# Reshaping a minibinder for a DUF1990 family protein

The target is a DUF1990 family protein from Canibacter zhoujuaniae.

Target sequence: MSGVEQAARRDSFQPARLSYIEVGVSQAPDLLQFPPNDAVPFFEQVQIGLGVDRFNSALEQLMTWEAHRAAGYVVTEESAGESPSVRDGEAVYSAQGESFLRRGARVLLTPDDNNSARRFEVVRVLEGAQLEQLEQERQVVERGGMILGTADEGDTTGEVALSVELREDETVWALTRGFWHVHATGFLGLGKQQTADRATTALKRVLKTLQPTGE

Starting minibinder: MKFKDFYDRVVASGLSEEEQLRILADFFYEALDEFRERIRNSSLPLADEALAFIDQVEAEYDNDGAHDLDLAAVYFGLLDEIQDYLDKNI

Predicted complex (target, then binder):
């Protein structure tokens, strides 16, 4: 029975099946000018408050899927996997003791409306200390977030970064950046942008949940 | 005039969301009916397919855009796309 035991271990390490090929391109500095072929790029940001405490609170909500749940999603973790991307000593935890999401996690996001559930993989965790060209241009002091890649077939596939950042002027922002391949065939290409904009609007709703609740 | 500009004026109006959604819906359905009339009175080679697309857009709008201001914005942008297509081809 050793073969069955080994097959079971290999099954728990099955490679992620992403439904797009341009992995990591959501972070390319020139994405908006030079998106993947036939893809619709996007970048949205919203100010969600001031100060490091707002930043830390929003980051916890984002990295524990609470922002998605607050936007009406049921978050079903299909695999936390045996991902090597985060060690306990390097993991970040919420005030409630929940560990942050990790690279390689696979989730099913089920919206609270008529839209279909969609499957994603966490391609990368955006670490708070590493600032790249785009963050330097926005004068970012600290950031955190994740990159999600679509892992199912659907009307859209692509890559989505969701992040929060604290800037030098003490403002705190939530951001989404990425691209969509649109697979729905409208009449002579009409509706491609609309389909992409619907998907992006759903992301903006997640970001808006990171605003404070009117104290 | 752009349909998205009309949307922007309605949401900036100070009216309640319920009133905004009602005004937007009335205008949206009227715009779709005007598009249907233009297509039916045209010599477009794919007129039947264009009419089917308009019907699909209406059904989708009925399902969510009529009830949600953020989604309504997306649909009003689509009206601009349809208008541009018809202006170019009719």
């Amino acid at each position: 029975m050793s073969g069955v035991e080994q097959a079971a271990r290999r099954d728990s390490f099955q490679p992620a099946r992403l439904s797009y090929i341009e992995v990591g391109v959501s972070q390319a500095p020139d994405l908006l000018q030079f998106p993947p072929n036939d893809a619709v790029p996007f970048f949205e940001q919203v100010q969600i408050g001031l100060g490091v405490d707002r930043f830390n609170s929003a980051l916890e909500q984002l990295m524990t899927w609470e922002a998605h749940r607050a936007a009406g999603y049921v978050v079903t973790e299909e695999s936390a996997g045996e991902s090597p991307s985060v060690r306990d000593g390097e993991a970040v935890y919420s005030a409630q003791g929940e560990s942050f999401l990790r690279r390689g996690a696979r989730v099913l996001l089920t919206p609270d409306d008529n839209n279909s559930a969609r499957r994603f993989e966490v391609v990368r965790v955006l670490e708070g200390a590493q600032l790249e060209q785009l963050e330097q241009e926005r004068q970012v002091v600290e950031r955190g977030g994740m990159i999600l890649g679509t892992a199912d077939e659907g009307d859209t596939t692509g890559e989505v970064a969701l992040s929060v950042e604290l800037r030098e002027d003490e403002t705190v922002w939530a951001l989404t950046r990425g691209f969509w391949h649109v697979h729905a065939t409208g009449f002579l290409g009409l509706g491609k942008q609309q389909t992409a904009d619907r998907a992006t609007t759903a992301l903006k709703r997640v970001l808006k949940t990171l605003q404070p609740t009117g104290e | 005039m752009k349909f998205k500009d009309f949307y922007d004026r309605v949401v900036a109006s100070g009216l309640s969301e319920e009133e905004q959604l009602r005004i937007l819906a009335d205008f949206f359905y009227e715009a779709l009916d005007e598009f249907r009339e233009r297509i039916r009175n045209s010599s477009l080679p794919l007129a039947d397919e264009a009419l089917a697309f308009i019907d699909q857009v209406e059904a989708e709008y009925d399902n969510d855009g009529a009830h949600d201001l953020d989604l309504a914005a997306v649909y009003f942008g689509l009206l601009d796309e349809i208008q541009d297509y018809l202006d170019k081809n009719i």

Every structure and every effect on binding described here comes from computer prediction, not from measurement.

## The patch around the target's F187

What does Y85F, in the binder's fourth helix, do?

Prediction: The mutant ranks level with the starting design, which stays in place. Both rings lie against the target's F187, L188 and L190, so the tyrosine hydroxyl seems to add little on this hydrophobic patch.

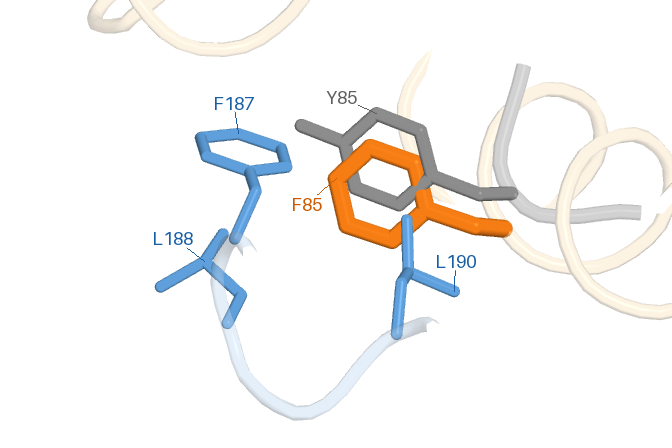
Y85F beside the target's F187, L188 and L190, with the old side chain in gray, the new one in orange and target residues in blue. Throughout, dashed lines are the polar contacts of just the one model drawn; some don't hold up in repeat predictions, and the text doesn't count them.

How does A50L, in the binder's third helix, fare?

Prediction: It brings a large predicted gain and becomes the best design so far. Alanine already touches the target's F187, but leucine offers that ring more nonpolar surface, which probably makes for a snugger fit. Farther away, the binder's L71 comes to rest against the target's R198 and T201.

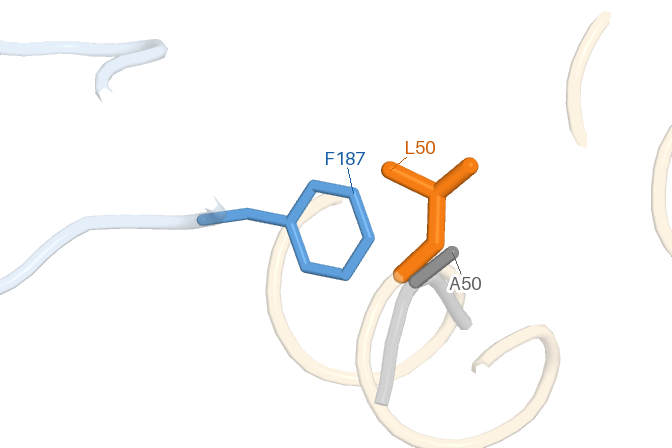
A50L next to the target's F187.

With L50 in place, what comes of L46M/F53Y?

Prediction: The pair underperforms in silico and is dropped. In a binder loop, methionine keeps the leucine's contact with the target's F187. On the third helix, tyrosine meets the target's G186, F187 and L190 as phenylalanine does, and the binder's E81 gains a hydrogen bond to the backbone of target G191. These contacts do not explain the loss.

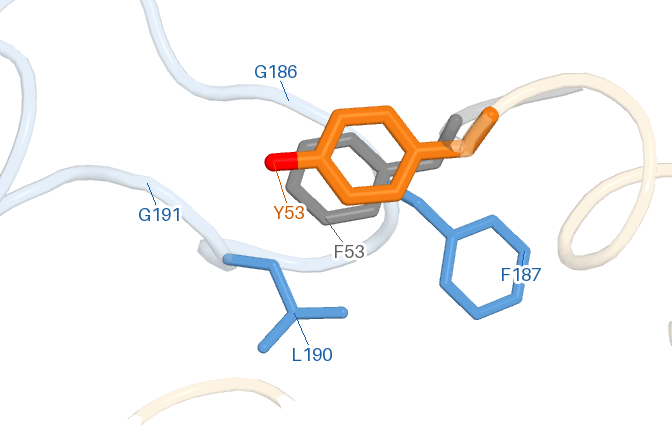
F53Y with the target's G186, F187, L190 and G191.

What about F53N/N63H, both on the binder's third helix?

Prediction: This mutant ranks far lower, and the model cannot place it on the target with confidence. It gives up the ring that covers the target's G186, F187 and L190, along with the asparagine that hydrogen-bonds to target N114. Either change could be responsible, and neither is kept.

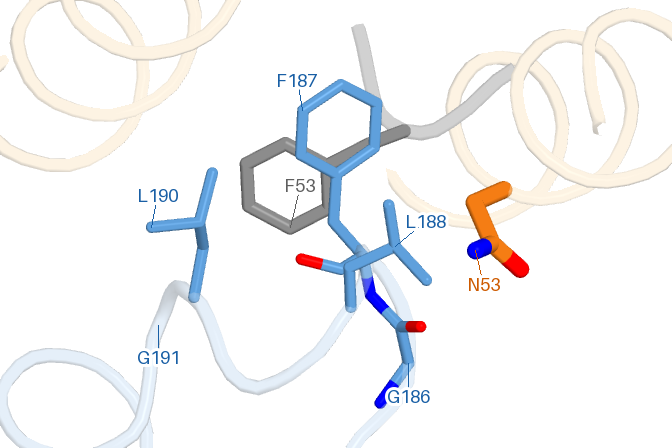
F53N and the target's G186, F187, L188, L190 and G191.

## The target's R198–R205 stretch and the loops nearby

What happens with L71Y, on the binder's fourth helix?

Prediction: It outperforms the A50L design in silico and takes over as the best design so far. Leucine touches the target's R198 and T201, while tyrosine keeps those contacts and extends to R205. Aromatic rings pair well with arginine side chains, which may account for the gain.

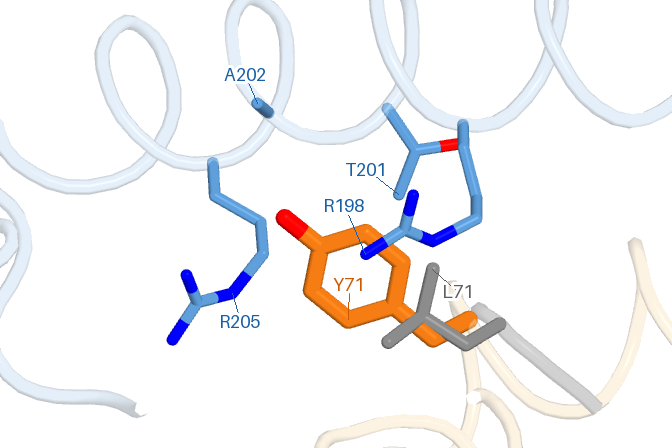
L71Y among the target's R198, T201, A202 and R205.

Does L46K, in the binder loop before the third helix, change anything?

Prediction: The ranking is essentially unchanged, so leucine stays. In this design leucine reaches the target's F187 and L188, whereas lysine meets only F187. Its long hydrocarbon stem can plausibly stand in for leucine while the charged tip faces water.

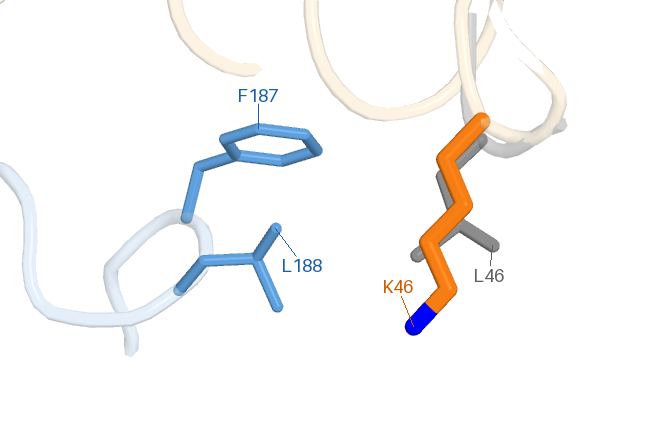
L46K near the target's F187 and L188.

What is the effect of Y71F in the binder?

Prediction: The mutant is predicted to bind about as well, and Y71 is retained. Phenylalanine preserves the contacts with the target's R198, T201 and R205 and adds A202. This suggests that the advantage over leucine comes from the ring, with the hydroxyl optional.

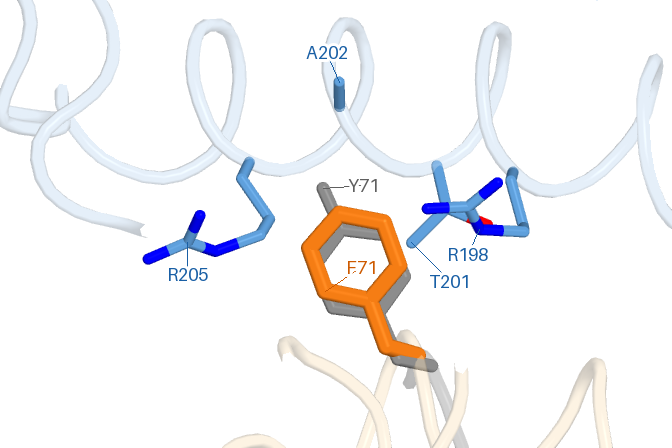
Y71F with the target's R198, T201, A202 and R205.

How does the binder respond to N63K?

Prediction: There is no clear gain or loss, and the substitution is set aside. Asparagine hydrogen-bonds to the target's N115 and the backbone of N114, while lysine only leans against N114. The binder's neighbouring D64 picks up a hydrogen bond to N115, which may compensate.

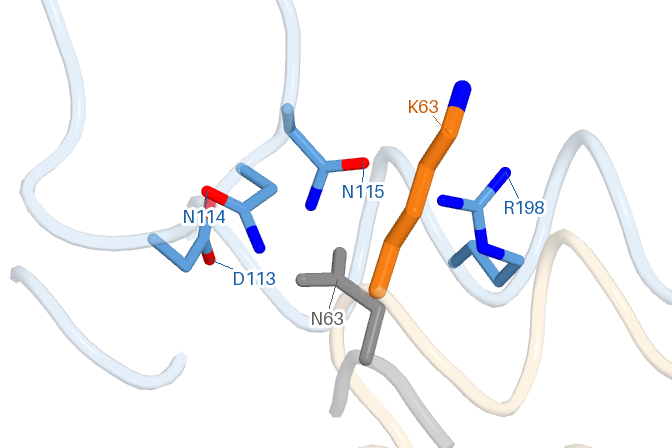
N63K beside the target's D113, N114, N115 and R198.

Where does Y71E leave the binder?

Prediction: It suffers a large predicted loss, with no reliable bound arrangement, so tyrosine remains. Glutamate might look like a natural partner for the target's R198 and R205, but the binder already has the acidic D64, D68 and D70 nearby. The site probably needs a broad surface against the arginines and T201 more than another negative charge.

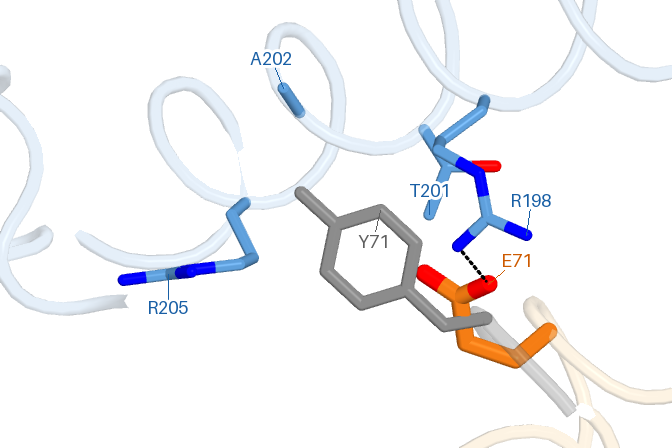
Y71E and the target's R198, T201, A202 and R205.

And N63R, back on the binder's third helix?

Prediction: It ranks on a par with the best design so far and is not adopted. Like lysine, arginine touches the target's N114 without the asparagine's hydrogen bonds, and the binder's D64 again bonds to target N115. Those asparagine bonds appear replaceable, at least by a long, basic side chain.

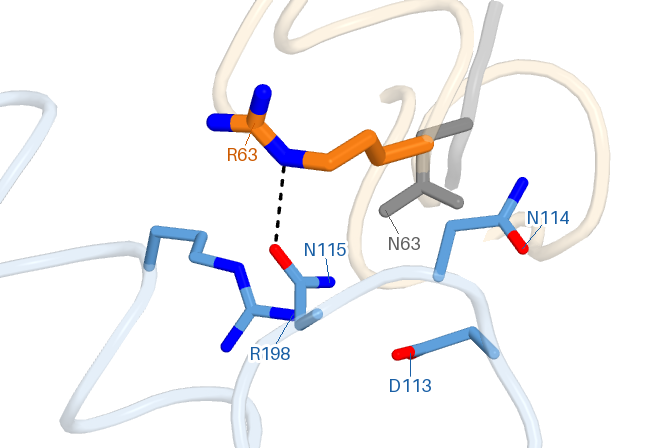
N63R near the target's D113, N114, N115 and R198.

## Around the target's Q194 and L190

What does E60Q/E81L do, with a substitution in each of the binder's third and fourth helices?

Prediction: The mutant is predicted to bind better and becomes the best design so far, joining L50 and Y71. Glutamine keeps the glutamate's hydrogen bond to the target's Q194. At binder position 81, glutamate only grazes the target's L190, G191 and Q193, and leucine only grazes L190.

Elsewhere, the binder's F53 gains contact with target G191, and its Y75 no longer rests against target R198. Removing negative charge near the hydrophobic patch may make it easier to bury, but the credit cannot be divided between the substitutions.

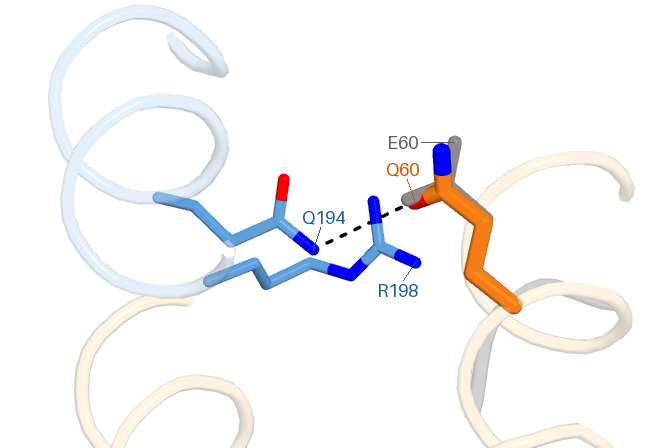
E60Q with the target's Q194 and R198.

How does L50F/Q60A, on the binder's third helix, compare?

Prediction: It ranks lower and is discarded. Phenylalanine keeps the contact with the target's F187 and also reaches L190, but alanine cannot hydrogen-bond to Q194 and has no consistent partner on the target. The loss could reflect that missing bond, an awkward fit for the larger ring, or both.

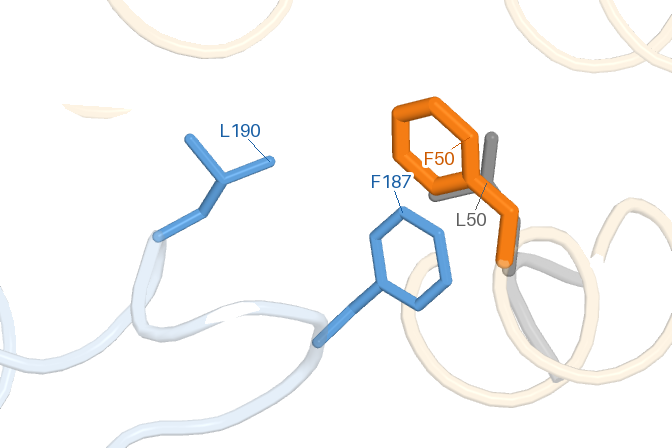
L50F against the target's F187 and L190.

What does F53Y do in the binder on its own?

Prediction: The result is roughly a tie, and F53 stays. Tyrosine still covers the target's G186 and F187, though it loses L190 and G191. Either aromatic ring seems adequate here. That raises suspicion about L46M in the earlier pair, but the binder has changed since, so the comparison is indirect.

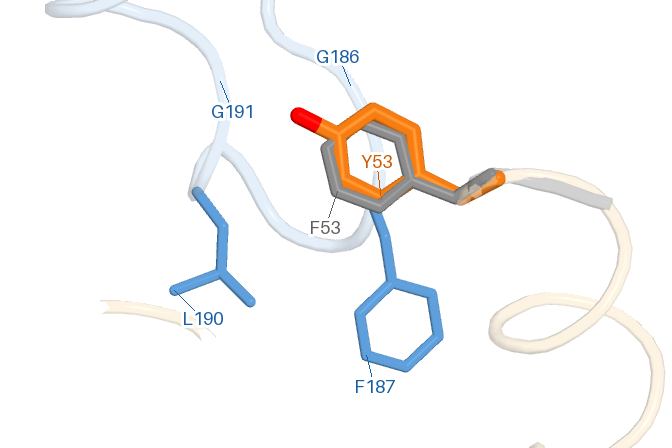
F53Y beside the target's G186, F187, L190 and G191.

## The charged edge and the loop contacts

What follows from D70E, on the binder's fourth helix?

Prediction: Computed binding is about the same, so the aspartate is kept. It forms a salt bridge with the target's K208, and the longer glutamate bridges to both K204 and K208. Salt bridges to flexible lysines often add little when water competes for the charges, which may be the case here.

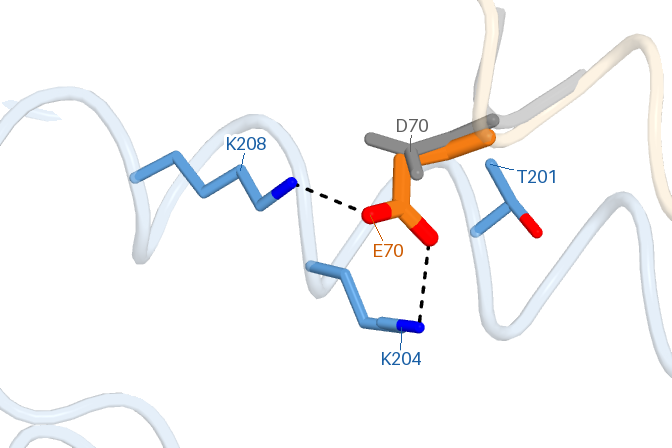
D70E with the target's T201, K204 and K208.

How does the binder fare with F53N alone?

Prediction: It underperforms by a wide margin in silico and is rejected. Phenylalanine spans the target's G186, F187, L190 and G191, while asparagine touches only F187. The binder's Y85 also loses target L190, and its N63 loses target D113. A small polar side chain apparently cannot cover this patch as a ring does, which could be enough to explain the earlier F53N/N63H result.

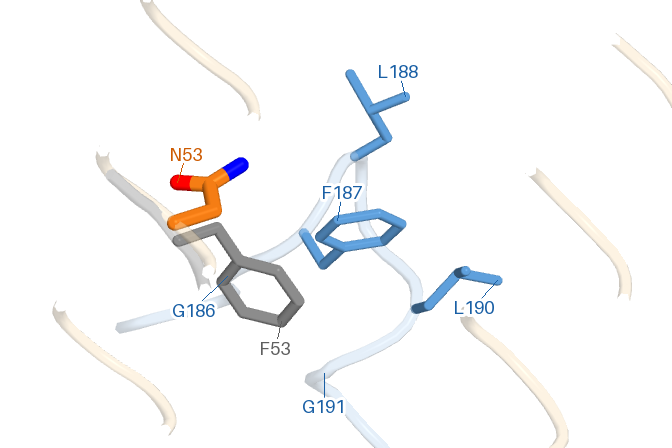
F53N among the target's G186, F187, L188, L190 and G191.

What is the outcome of L50G/D68G in the binder?

Prediction: This is a predicted loss, and both original residues stay. Glycine at position 50 hardly reaches the target's F187, and glycine in the loop at 68 gives up the salt bridge with target R205. New hydrogen bonds, from binder H67 to target D113 and from binder Y75 to target Q194, do not make up the difference. Losing leucine fits the lesson of A50L, although its share is not isolated.

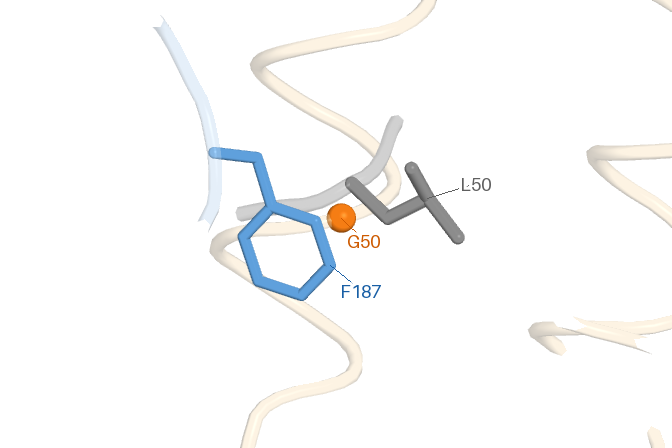
L50G next to the target's F187.

What happens when the binder carries L46F/N63P?

Prediction: The mutant is predicted to bind far worse and is not carried forward. Phenylalanine still meets the target's F187, but proline loses the asparagine's hold on target D113, N114 and N115. The salt bridges from binder D64 to target R198 and from binder D68 to target R205 vanish, with D68 turning to K208, and binder Y71 leaves R198. Proline may distort the third helix, though a contribution from L46F cannot be excluded.

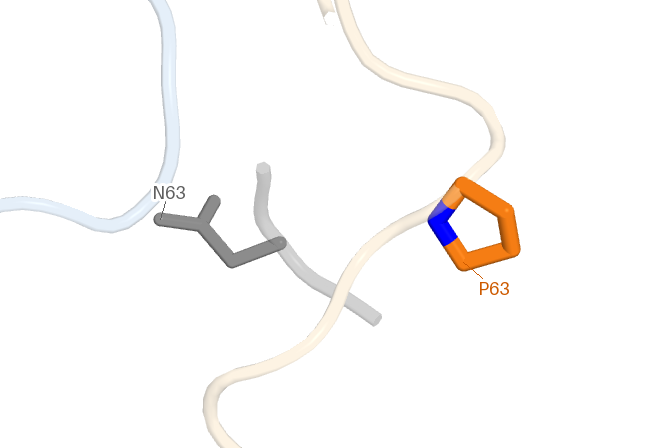
N63P with the old binder laid onto the new pose, where no target residue is close enough to be drawn.

How does the binder's N63S/Y85I combination rank?

Prediction: It ranks much lower, leaving the best design so far unchanged. Serine touches the target's N114 but makes none of the asparagine's hydrogen bonds. Isoleucine keeps target L190 while losing F187 and L188, and the binder's Q60 and V74 both let go of target Q194. Since lysine and arginine at 63 shed the same bonds without penalty, the missing ring at 85 is a plausible cause, but neither substitution is tested alone.

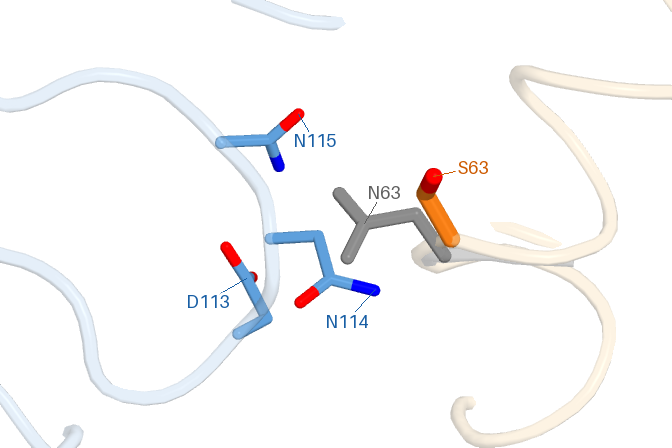
N63S near the target's D113, N114 and N115.

## The whole interface

The best design overall carries A50L/E60Q/L71Y/E81L. It ranks far higher than the start and has a confidently predicted interface.

Final minibinder: MKFKDFYDRVVASGLSEEEQLRILADFFYEALDEFRERIRNSSLPLADELLAFIDQVEAQYDNDGAHDLDYAAVYFGLLDLIQDYLDKNI

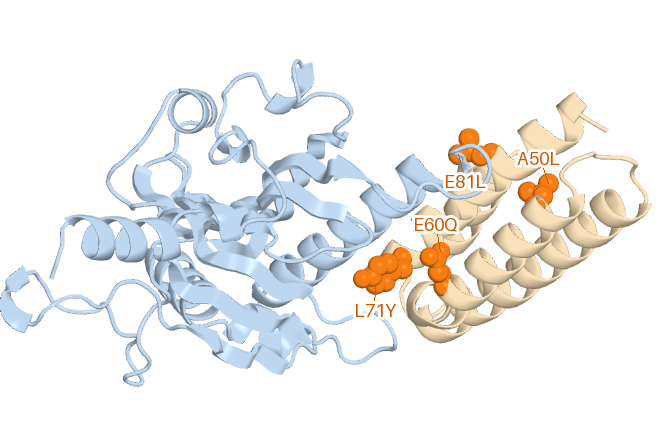
The final complex, with the target in pale blue, the binder in pale orange and the side chains that differ from the start as orange spheres.

The predictions favor, above all, hydrophobic cover for the target's G186–G191 stretch, centred on F187. That means leucine at binder position 50 and an aromatic ring at 53, with phenylalanine or tyrosine the safest choice at 85. Position 46 is more forgiving and accepts lysine.

Along the target helix, they favor a ring at binder position 71, lying against R198, T201 and R205. Around it, the binder's D64, D68 and D70 pair with the target's R198, R205 and K208, and either acid serves at 70. Glutamine at binder position 60, bonded to target Q194, is favored together with leucine at 81. Facing the target's N114 loop, position 63 can be asparagine, lysine or arginine.

The clearest things to avoid, by these predictions, are a small polar residue such as asparagine at binder position 53 and an acid at 71. Glycine at 50 or 68, proline at 63 and a nonaromatic residue at 85 also warrant caution, although each loses only as part of a pair.